The target was a DUF3168 domain-containing protein from a marine sediment metagenome, or possibly one domain of it: MIDAVAAIREVLLADAALVVKVGDRVYLQRLPEGHDFDNQAVVLTIRGGSTDLYVPFIRPSVQFQCWGKDTIDAQETYRLLHDALHDKSRVAVGSGFLVYAFEEVHGQNLIDPDSKRPYVVAMFRAILRKD

The starting binder was a nanobody, numbered here sequentially along its chain: QVQLQESGGGLVQAGGSLRLSCAASGRGFDDYEIAWFRQTPGKEREFVAAIVIEYGVLLYADSVKGRLTISRGNAKNTVSLQMNVLKPDDTAVYYCAAMGITSLGGYDYWGQGTQVTVSS

Structure prediction before any mutation:
């Protein structure tokens, strides 16, 4: 069974423009405790997607949170994420093979009620080989 | 919603070629992934190939890669499956199917199928 989270994370970490701003701060599910909100970061969560027993591909729907120190910074994180993943095709990584990815839901500005920090939420569809 | 109709099936000798067509009617053709499946009696259906219409992304089962080619057809709202170097094992009913590209389910729309028979 393919590790879709690891594969998608590896695709993002191979993008130079994104990595210049977020480093390796591409996290699963939530920001780590003690995250420095002056730093840009991406959080990804698999929210479901389509799969079929007879099809050798999976199609996860992936939620991204794009963080920064203010709204302008968070929007920059989002544009870098979008450019790293949207229309990305046929990318082999250590954990798998990304056939294609595209944006399902354009970024939406939100404010985290606990930290009072802005972030952008977007949804992408990825298509990966099962094996 | 979309309705699908296959055509182009028939009898062909081994080594021959055949071109299947899937005509889609209804709205939003570009919002679908269109796939070909095949099935022989008593067996589970088998994925053959798919095209994500809006982005032109092509997906193939490993068993058919290099011999079968999926593409948009020449006619409006059609998908074609070019089948080359056919083998008796390619004998099956071929179905086209559609899934919305943002669907959380599987292929919801199916055609009635077209028979392909490859003789020795």
């Amino acid at each position: 069974m393919i590790d879709a989270v690891a594969a998608i994370r590896e695709v993002l970490l191979a993008d130079a423009a994104l990595v210049v701003k977020v480093g390796d701060r591409v996290y699963l599910q939530r920001l780590p405790e003690g995250h420095d909100f002056d730093n840009q970061a991406v959080v990804l969560t698999i929210r479901g997607g389509s799969t079929d027993l007879y099809v050798p591909f999976i199609r996860p729907s992936v939620q991204f949170q794009c963080w920064g120190k203010d709204t302008i910074d968070a929007q920059e994180t989002y544009r870098l994420l979008h450019d790293a993943l949207h229309d990305k095709s046929r990318v082999a990584v250590g954990s798998g093979f990304l056939v294609y990815a595209f944006e399902e839901v354009h970024g939406q500005n939100l404010i985290d009620p606990d930290s009072k920090r802005p972030y952008v939420v977007a949804m992408f569809r990825a298509i990966l080989r099962k094996d | 919603q979309v309705q699908l109709q296959e055509s182009g099936g028939g009898l062909v000798q081994a080594g021959g070629s055949l071109r299947l067509s899937c005509a889609a009617s209804g709205r939003g053709f570009d919002d679908y992934e269109i796939a070909w499946f095949r099935q022989t009696p008593g067996k589970e259906r088998e994925f053959v190939a798919a095209i994500v219409i809006e982005y032109g992304v092509l997906l193939y089962a490993d068993s058919v890669k290099g011999r079968l080619t999926i593409s948009r057809g020449n006619a409006k709202n059609t998908v074609s499956l070019q089948m080359n170097v056919l083998k008796p094992d390619d004998t099956a009913v071929y179905y086209c199917a559609a899934m919305g590209i943002t669907s959380l389910g599987g292929y919801d729309y199916w055609g009635q199928g077209t028979q392909v028979t490859v003789s020795s």

The site spanned the target's strands and neighbouring loops. Target Tyr54, Val55, Pro56 and Phe57 met the nanobody framework, while target Val99, Tyr100 and Phe102 lay against CDR2. CDR3 reached target Gly49, Arg59, Phe102, Glu104 and Arg125, and binder Glu33 in CDR1 formed a salt bridge with target Arg59. All structures and binding effects here were computed, not observed. Below, residues belong to the binder unless marked as the target's.

The first variant had glycine in place of Ser103 and arginine in place of Gly105, both in CDR3. Under these mutations, predicted binding was worse. The backbone hydrogen bond from position 103 to target Arg125 disappeared, and Arg105 found no lasting partner. Ile101 and Thr102 also lost their packing on target Phe102 and Glu104. Glycine may have loosened the loop, though the arginine could share the blame.

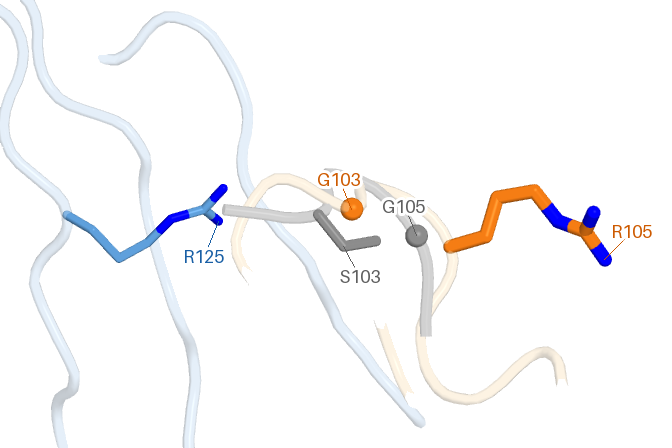
Glycine in place of Ser103 and arginine in place of Gly105 near target Arg125, with old side chains gray, new ones orange and target residues blue. Only one of the repeated predictions is pictured each time, with dashes for its possible hydrogen bonds; only those that persist from model to model count as bonds in the text.

For lysine in place of Met99 and arginine in place of Thr102, the predicted outcome was a large loss of affinity. No reliable binding pose emerged. Met99 had rested against target Arg59, and Thr102 against target Glu104. A lysine beside that arginine would bring like charges together, a plausible but unisolated cause.

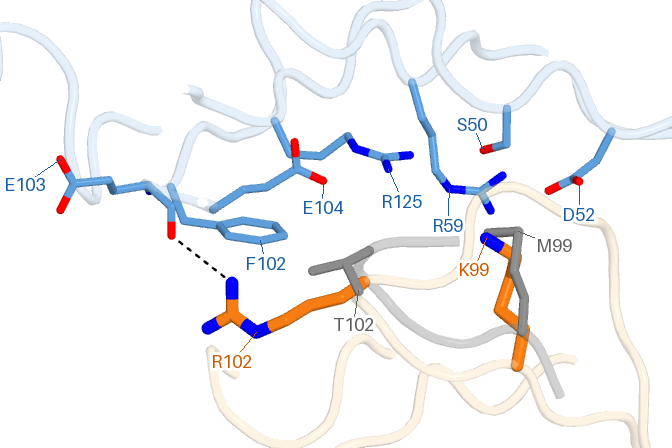
Lysine in place of Met99 and arginine in place of Thr102, with target Arg59, Glu104 and Arg125.

Aspartate in place of Tyr55, with leucine in place of Gly105, was predicted to weaken affinity greatly. The complex could not be modelled with confidence. Tyr55 in CDR2 had lain against target Tyr100 and Phe102, and a short, charged side chain would cover those rings poorly. Leucine also added bulk where glycine had just brushed target Ser50.

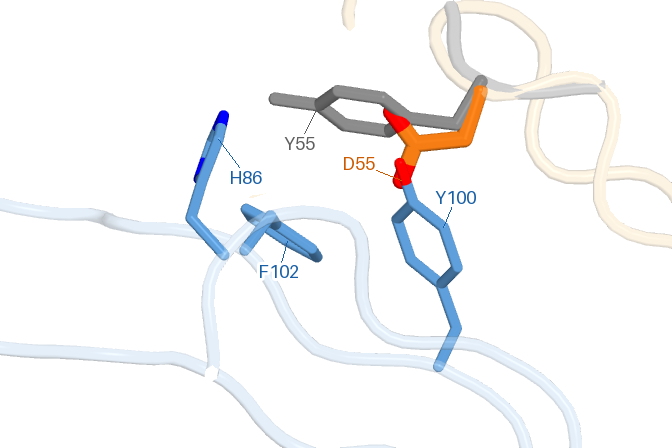
Aspartate in place of Tyr55, overlaid on the earlier pose, with target His86, Tyr100 and Phe102.

With tryptophan in place of Ile101 and isoleucine in place of Leu104, predicted binding was far worse. The binder had no convincing placement. Ile101 had packed against target Phe102, and Leu104 against target Gly49. Tryptophan may have been too large, or isoleucine's branch next to the backbone may have fitted badly.

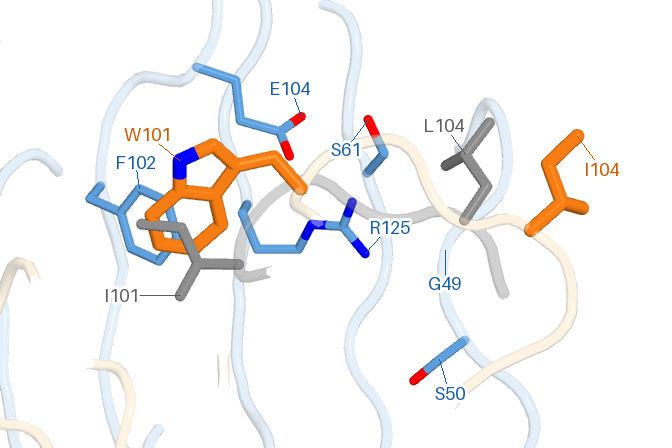
Tryptophan in place of Ile101 and isoleucine in place of Leu104, with target Gly49 and Phe102.

For isoleucine in place of Leu59 and leucine in place of Tyr107, the prediction was a steep loss of affinity. The pose was again uncertain. Leu59 had nestled against target Phe57 and Val99, and isoleucine would offer them a different shape. At position 107, leucine could not supply tyrosine's hydrogen bond to target Arg59.

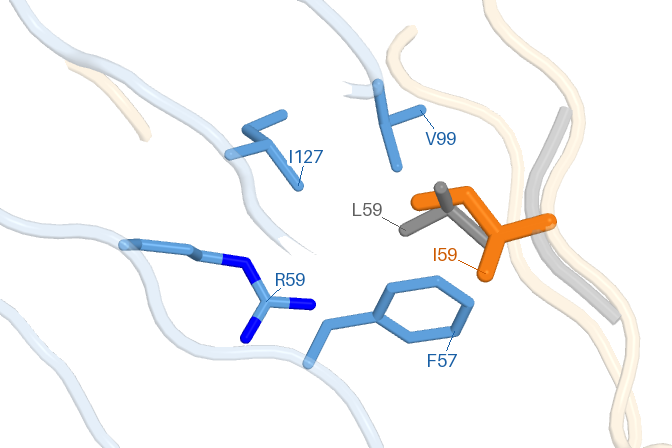
Isoleucine in place of Leu59, overlaid on the earlier pose, with target Phe57, Val99 and Ile127.

Isoleucine in place of Leu59, now paired with arginine in place of Gly105, was predicted to weaken affinity severely. No dependable pose was found. Arg105 had still allowed one in the first variant, so suspicion fell on Ile59. The patch around target Phe57 seemed sensitive to shape as well as hydrophobicity.

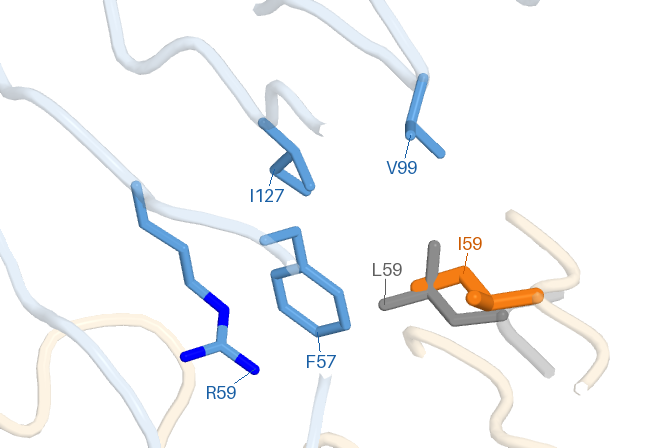
Isoleucine in place of Leu59, with target Phe57, Arg59, Val99 and Ile127.

With leucine in place of Met99 and histidine in place of Thr102, predicted binding was better. Leu99 preserved the packing against target Arg59. His102 kept threonine's packing on target Glu104 and its backbone hydrogen bond to target Arg125, and added a hydrogen bond to the glutamate. That bond may have helped, although leucine's share was unknown. This variant replaced the starting design as the running best.

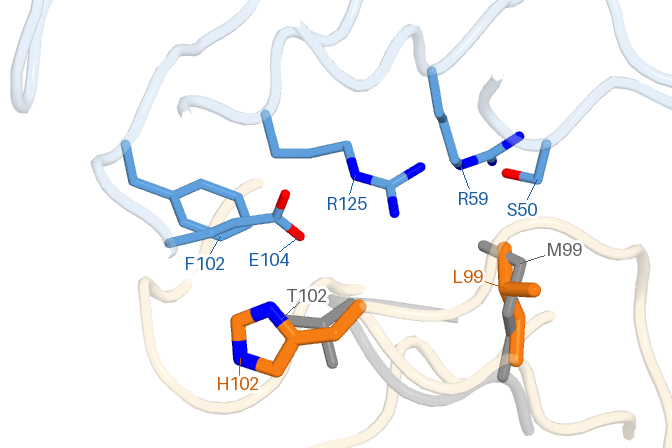
Leucine in place of Met99 and histidine in place of Thr102, with target Arg59, Glu104 and Arg125.

For valine in place of Ile53 and histidine in place of Leu104, the predicted outcome was a gain of affinity. Position 53 in CDR2 made no sustained contact either way. In the running best, Leu104 had only grazed the target, whereas His104 settled against target Gly48 and Gly49. Glycines leave backbone exposed, which probably suited a flat ring. Ser103 also gained a backbone hydrogen bond to target Ser50, and Tyr107 gained packing on target Asp52. Both mutations were carried forward.

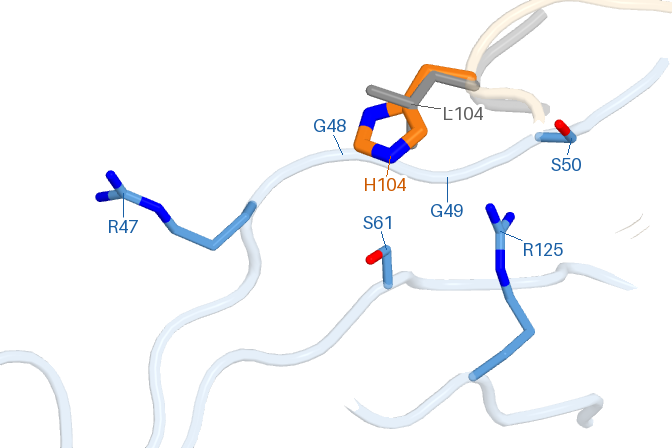
Histidine in place of Leu104, with target Gly48, Gly49 and Ser50.

Lysine in place of Glu54, with arginine in place of His102, was predicted to improve affinity. The contacts did not explain why. Neither residue at position 54 engaged the target steadily. Arg102 retained the packing on target Glu104 and the backbone bond to target Arg125, but histidine's hydrogen bond to the glutamate went, as did a backbone bond from Ile101 to target Arg125. General attraction to the glutamate was conceivable, though no salt bridge appeared. This became the running best, and its tolerance of Arg102 pointed to Lys99 as the likelier problem in the second variant.

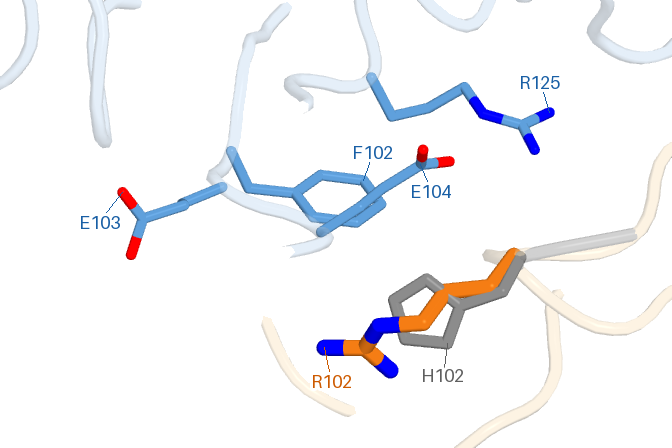
Arginine in place of His102, with target Glu103, Glu104 and Arg125.

With valine in place of Ile101 and isoleucine in place of Tyr107, predicted binding was much worse. No trustworthy pose remained. Valine shortened the side chain that had reached target Phe102. Isoleucine removed the ring that had rested on target Asp52 and the hydroxyl available to target Arg59. Either loss could have mattered.

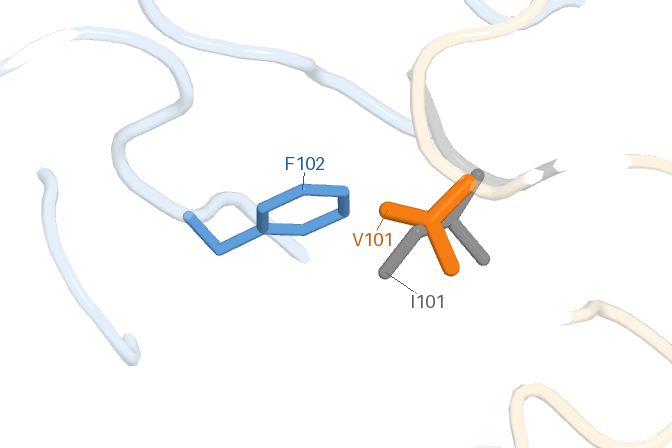
Valine in place of Ile101, overlaid on the earlier pose, with target Phe102.

For valine in place of Leu59 and lysine in place of Arg102, the prediction was a large loss of affinity. The binder shifted on the target. Leu59 had touched target Phe57, Val99 and Ile127, while Val59 met target Pro56 and Phe57. Lys102 left target Glu104 and Arg125 for target Phe102 and a salt bridge with target Asp87. Other contacts formed around target Tyr100, but framework Glu44 and Phe47 let go of target Tyr54 and Phe57, respectively. Like isoleucine, valine may have fitted position 59 poorly, though lysine's part could not be separated.

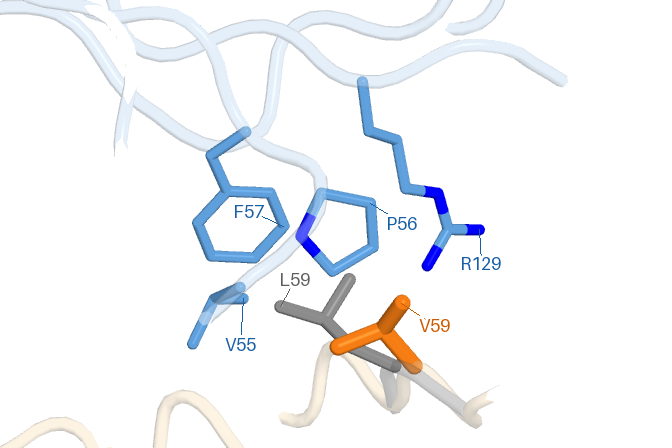
Valine in place of Leu59, with the old binder overlaid on the new pose, beside target Val55, Pro56 and Phe57.

Threonine in place of Arg102, with leucine in place of His104, was predicted to weaken affinity greatly. Both mutations restored starting residues. Thr102 made the same contacts as arginine, but Leu104 merely skimmed target Gly48 and Gly49, and the backbone bonds from Ser103 and Gly105 to target Ser50 vanished. This suggested that histidine helped seat that stretch of CDR3.

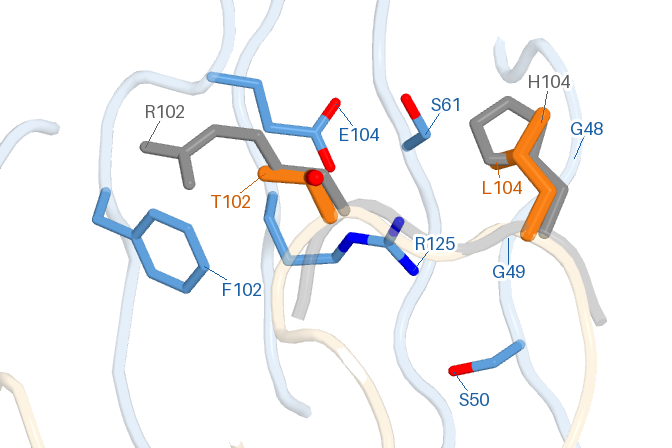
Threonine in place of Arg102 and leucine in place of His104, with target Gly48, Gly49, Ser50 and Glu104.

With serine in place of Tyr55 and serine in place of Leu99, predicted binding was far worse. Modelling gave no credible pose. Tyr55 had covered target Tyr100 and Phe102, and Leu99 had lain against target Ser50 and Arg59. Small, polar serines would probably leave both surfaces underfilled.

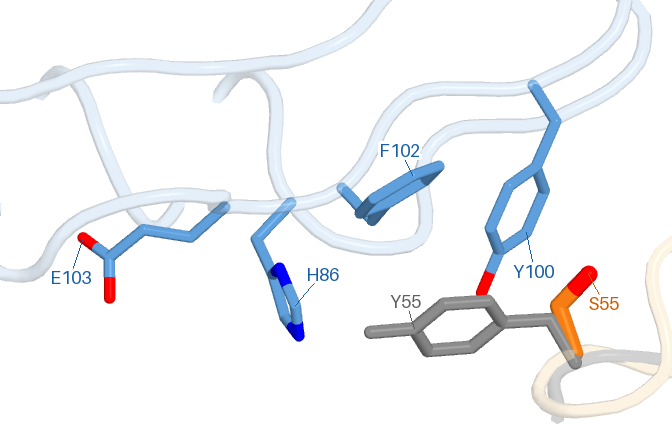
Serine in place of Tyr55, overlaid on the earlier pose, with target Tyr100 and Phe102.

For lysine in place of Gly105 and tryptophan in place of Tyr107, the predicted outcome was essentially no change in affinity. Lys105 kept the bond to target Ser50, which used only its backbone. Trp107 still packed on target Asp52 but lacked the hydrogen bond to target Arg59. An aromatic ring may therefore have mattered more than that bond, unless the mutations offset each other. The running best stood.

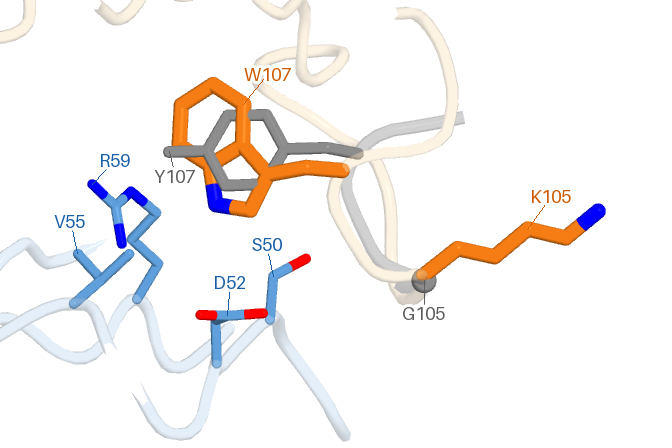
Lysine in place of Gly105 and tryptophan in place of Tyr107, with target Ser50, Asp52 and Arg59.

Isoleucine in place of Val57, with leucine in place of His104, was predicted to weaken affinity sharply. The binder's position was unresolved. Leucine again removed the ring from target Gly48 and Gly49. Because Leu104 had allowed a pose before, the larger Ile57 may also have disturbed valine's former fit against target Tyr100.

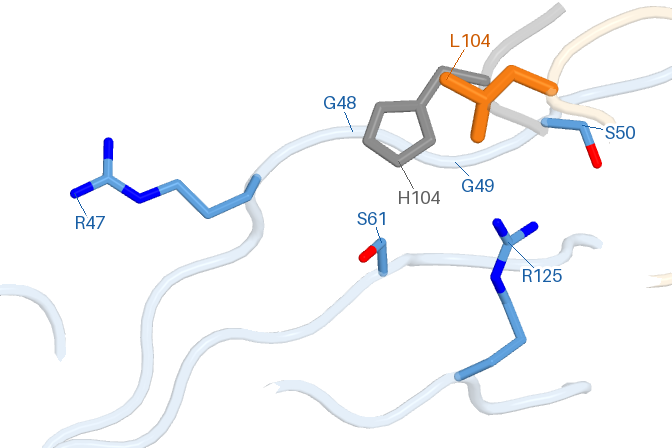
Leucine in place of His104, with target Gly48, Gly49 and Ser50.

With histidine in place of Tyr55 and leucine in place of His104, predicted binding was much worse. No well-defined complex resulted. Histidine offered target Tyr100 and Phe102 a smaller, more polar ring than tyrosine, but the accompanying loss of His104 from the target's glycines obscured its effect.

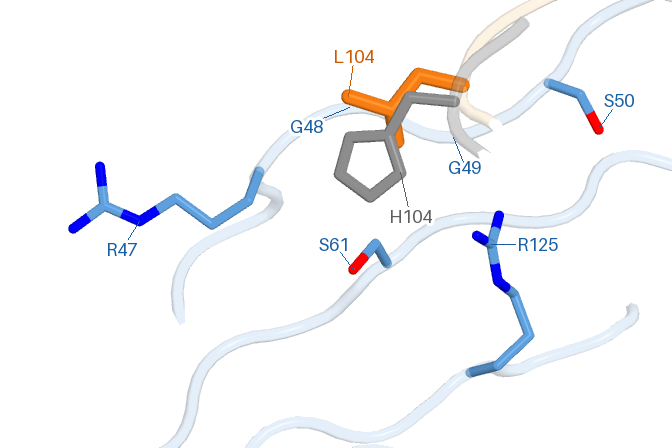
Leucine in place of His104, with target Arg47, Gly48, Gly49 and Ser61.

The best design overall came from the ninth variant and carried Val53, Lys54, Leu99, Arg102 and His104. Its predicted binding was far better than the starting design's, with a confidently modelled interface: QVQLQESGGGLVQAGGSLRLSCAASGRGFDDYEIAWFRQTPGKEREFVAAIVVKYGVLLYADSVKGRLTISRGNAKNTVSLQMNVLKPDDTAVYYCAALGIRSHGGYDYWGQGTQVTVSS

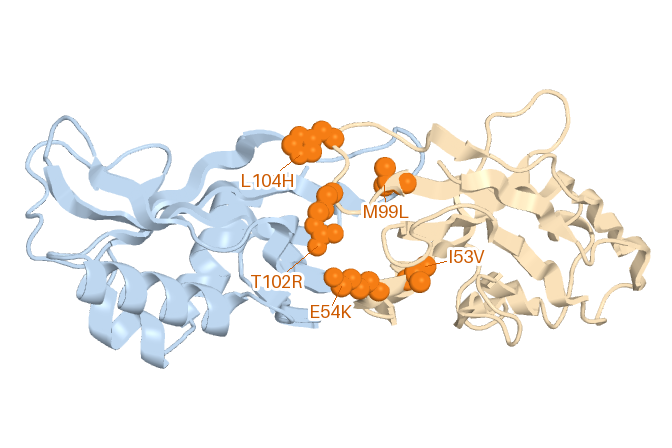
The final complex, target pale blue and binder pale orange, with side chains that differ from the start as orange spheres.

Mutations always came in pairs, so preferences at single positions remained inferences. The predictions favored leucine at 59 against target Phe57, Val99 and Ile127, with Tyr55, Val57 and Ile101 covering target Tyr100 and Phe102. In CDR3 they favored uncharged leucine at 99 beside target Arg59, arginine or histidine at 102 by target Glu104, histidine at 104 over the target's glycines, and an aromatic ring at 107 against target Asp52. Backbone bonds to target Ser50 and Arg125 held the loop alongside these contacts. Unmutated support came from Phe37, Glu44 and Phe47 on the target's Tyr54 to Phe57 stretch, and from salt bridges joining Glu33 to target Arg59 and Asp62 to target Arg129.

The predictions disfavored variants with isoleucine or valine at 59, smaller polar residues at 55, lysine or serine at 99, a larger or smaller residue at 101, glycine at 103, or aliphatic side chains at 104 and 107.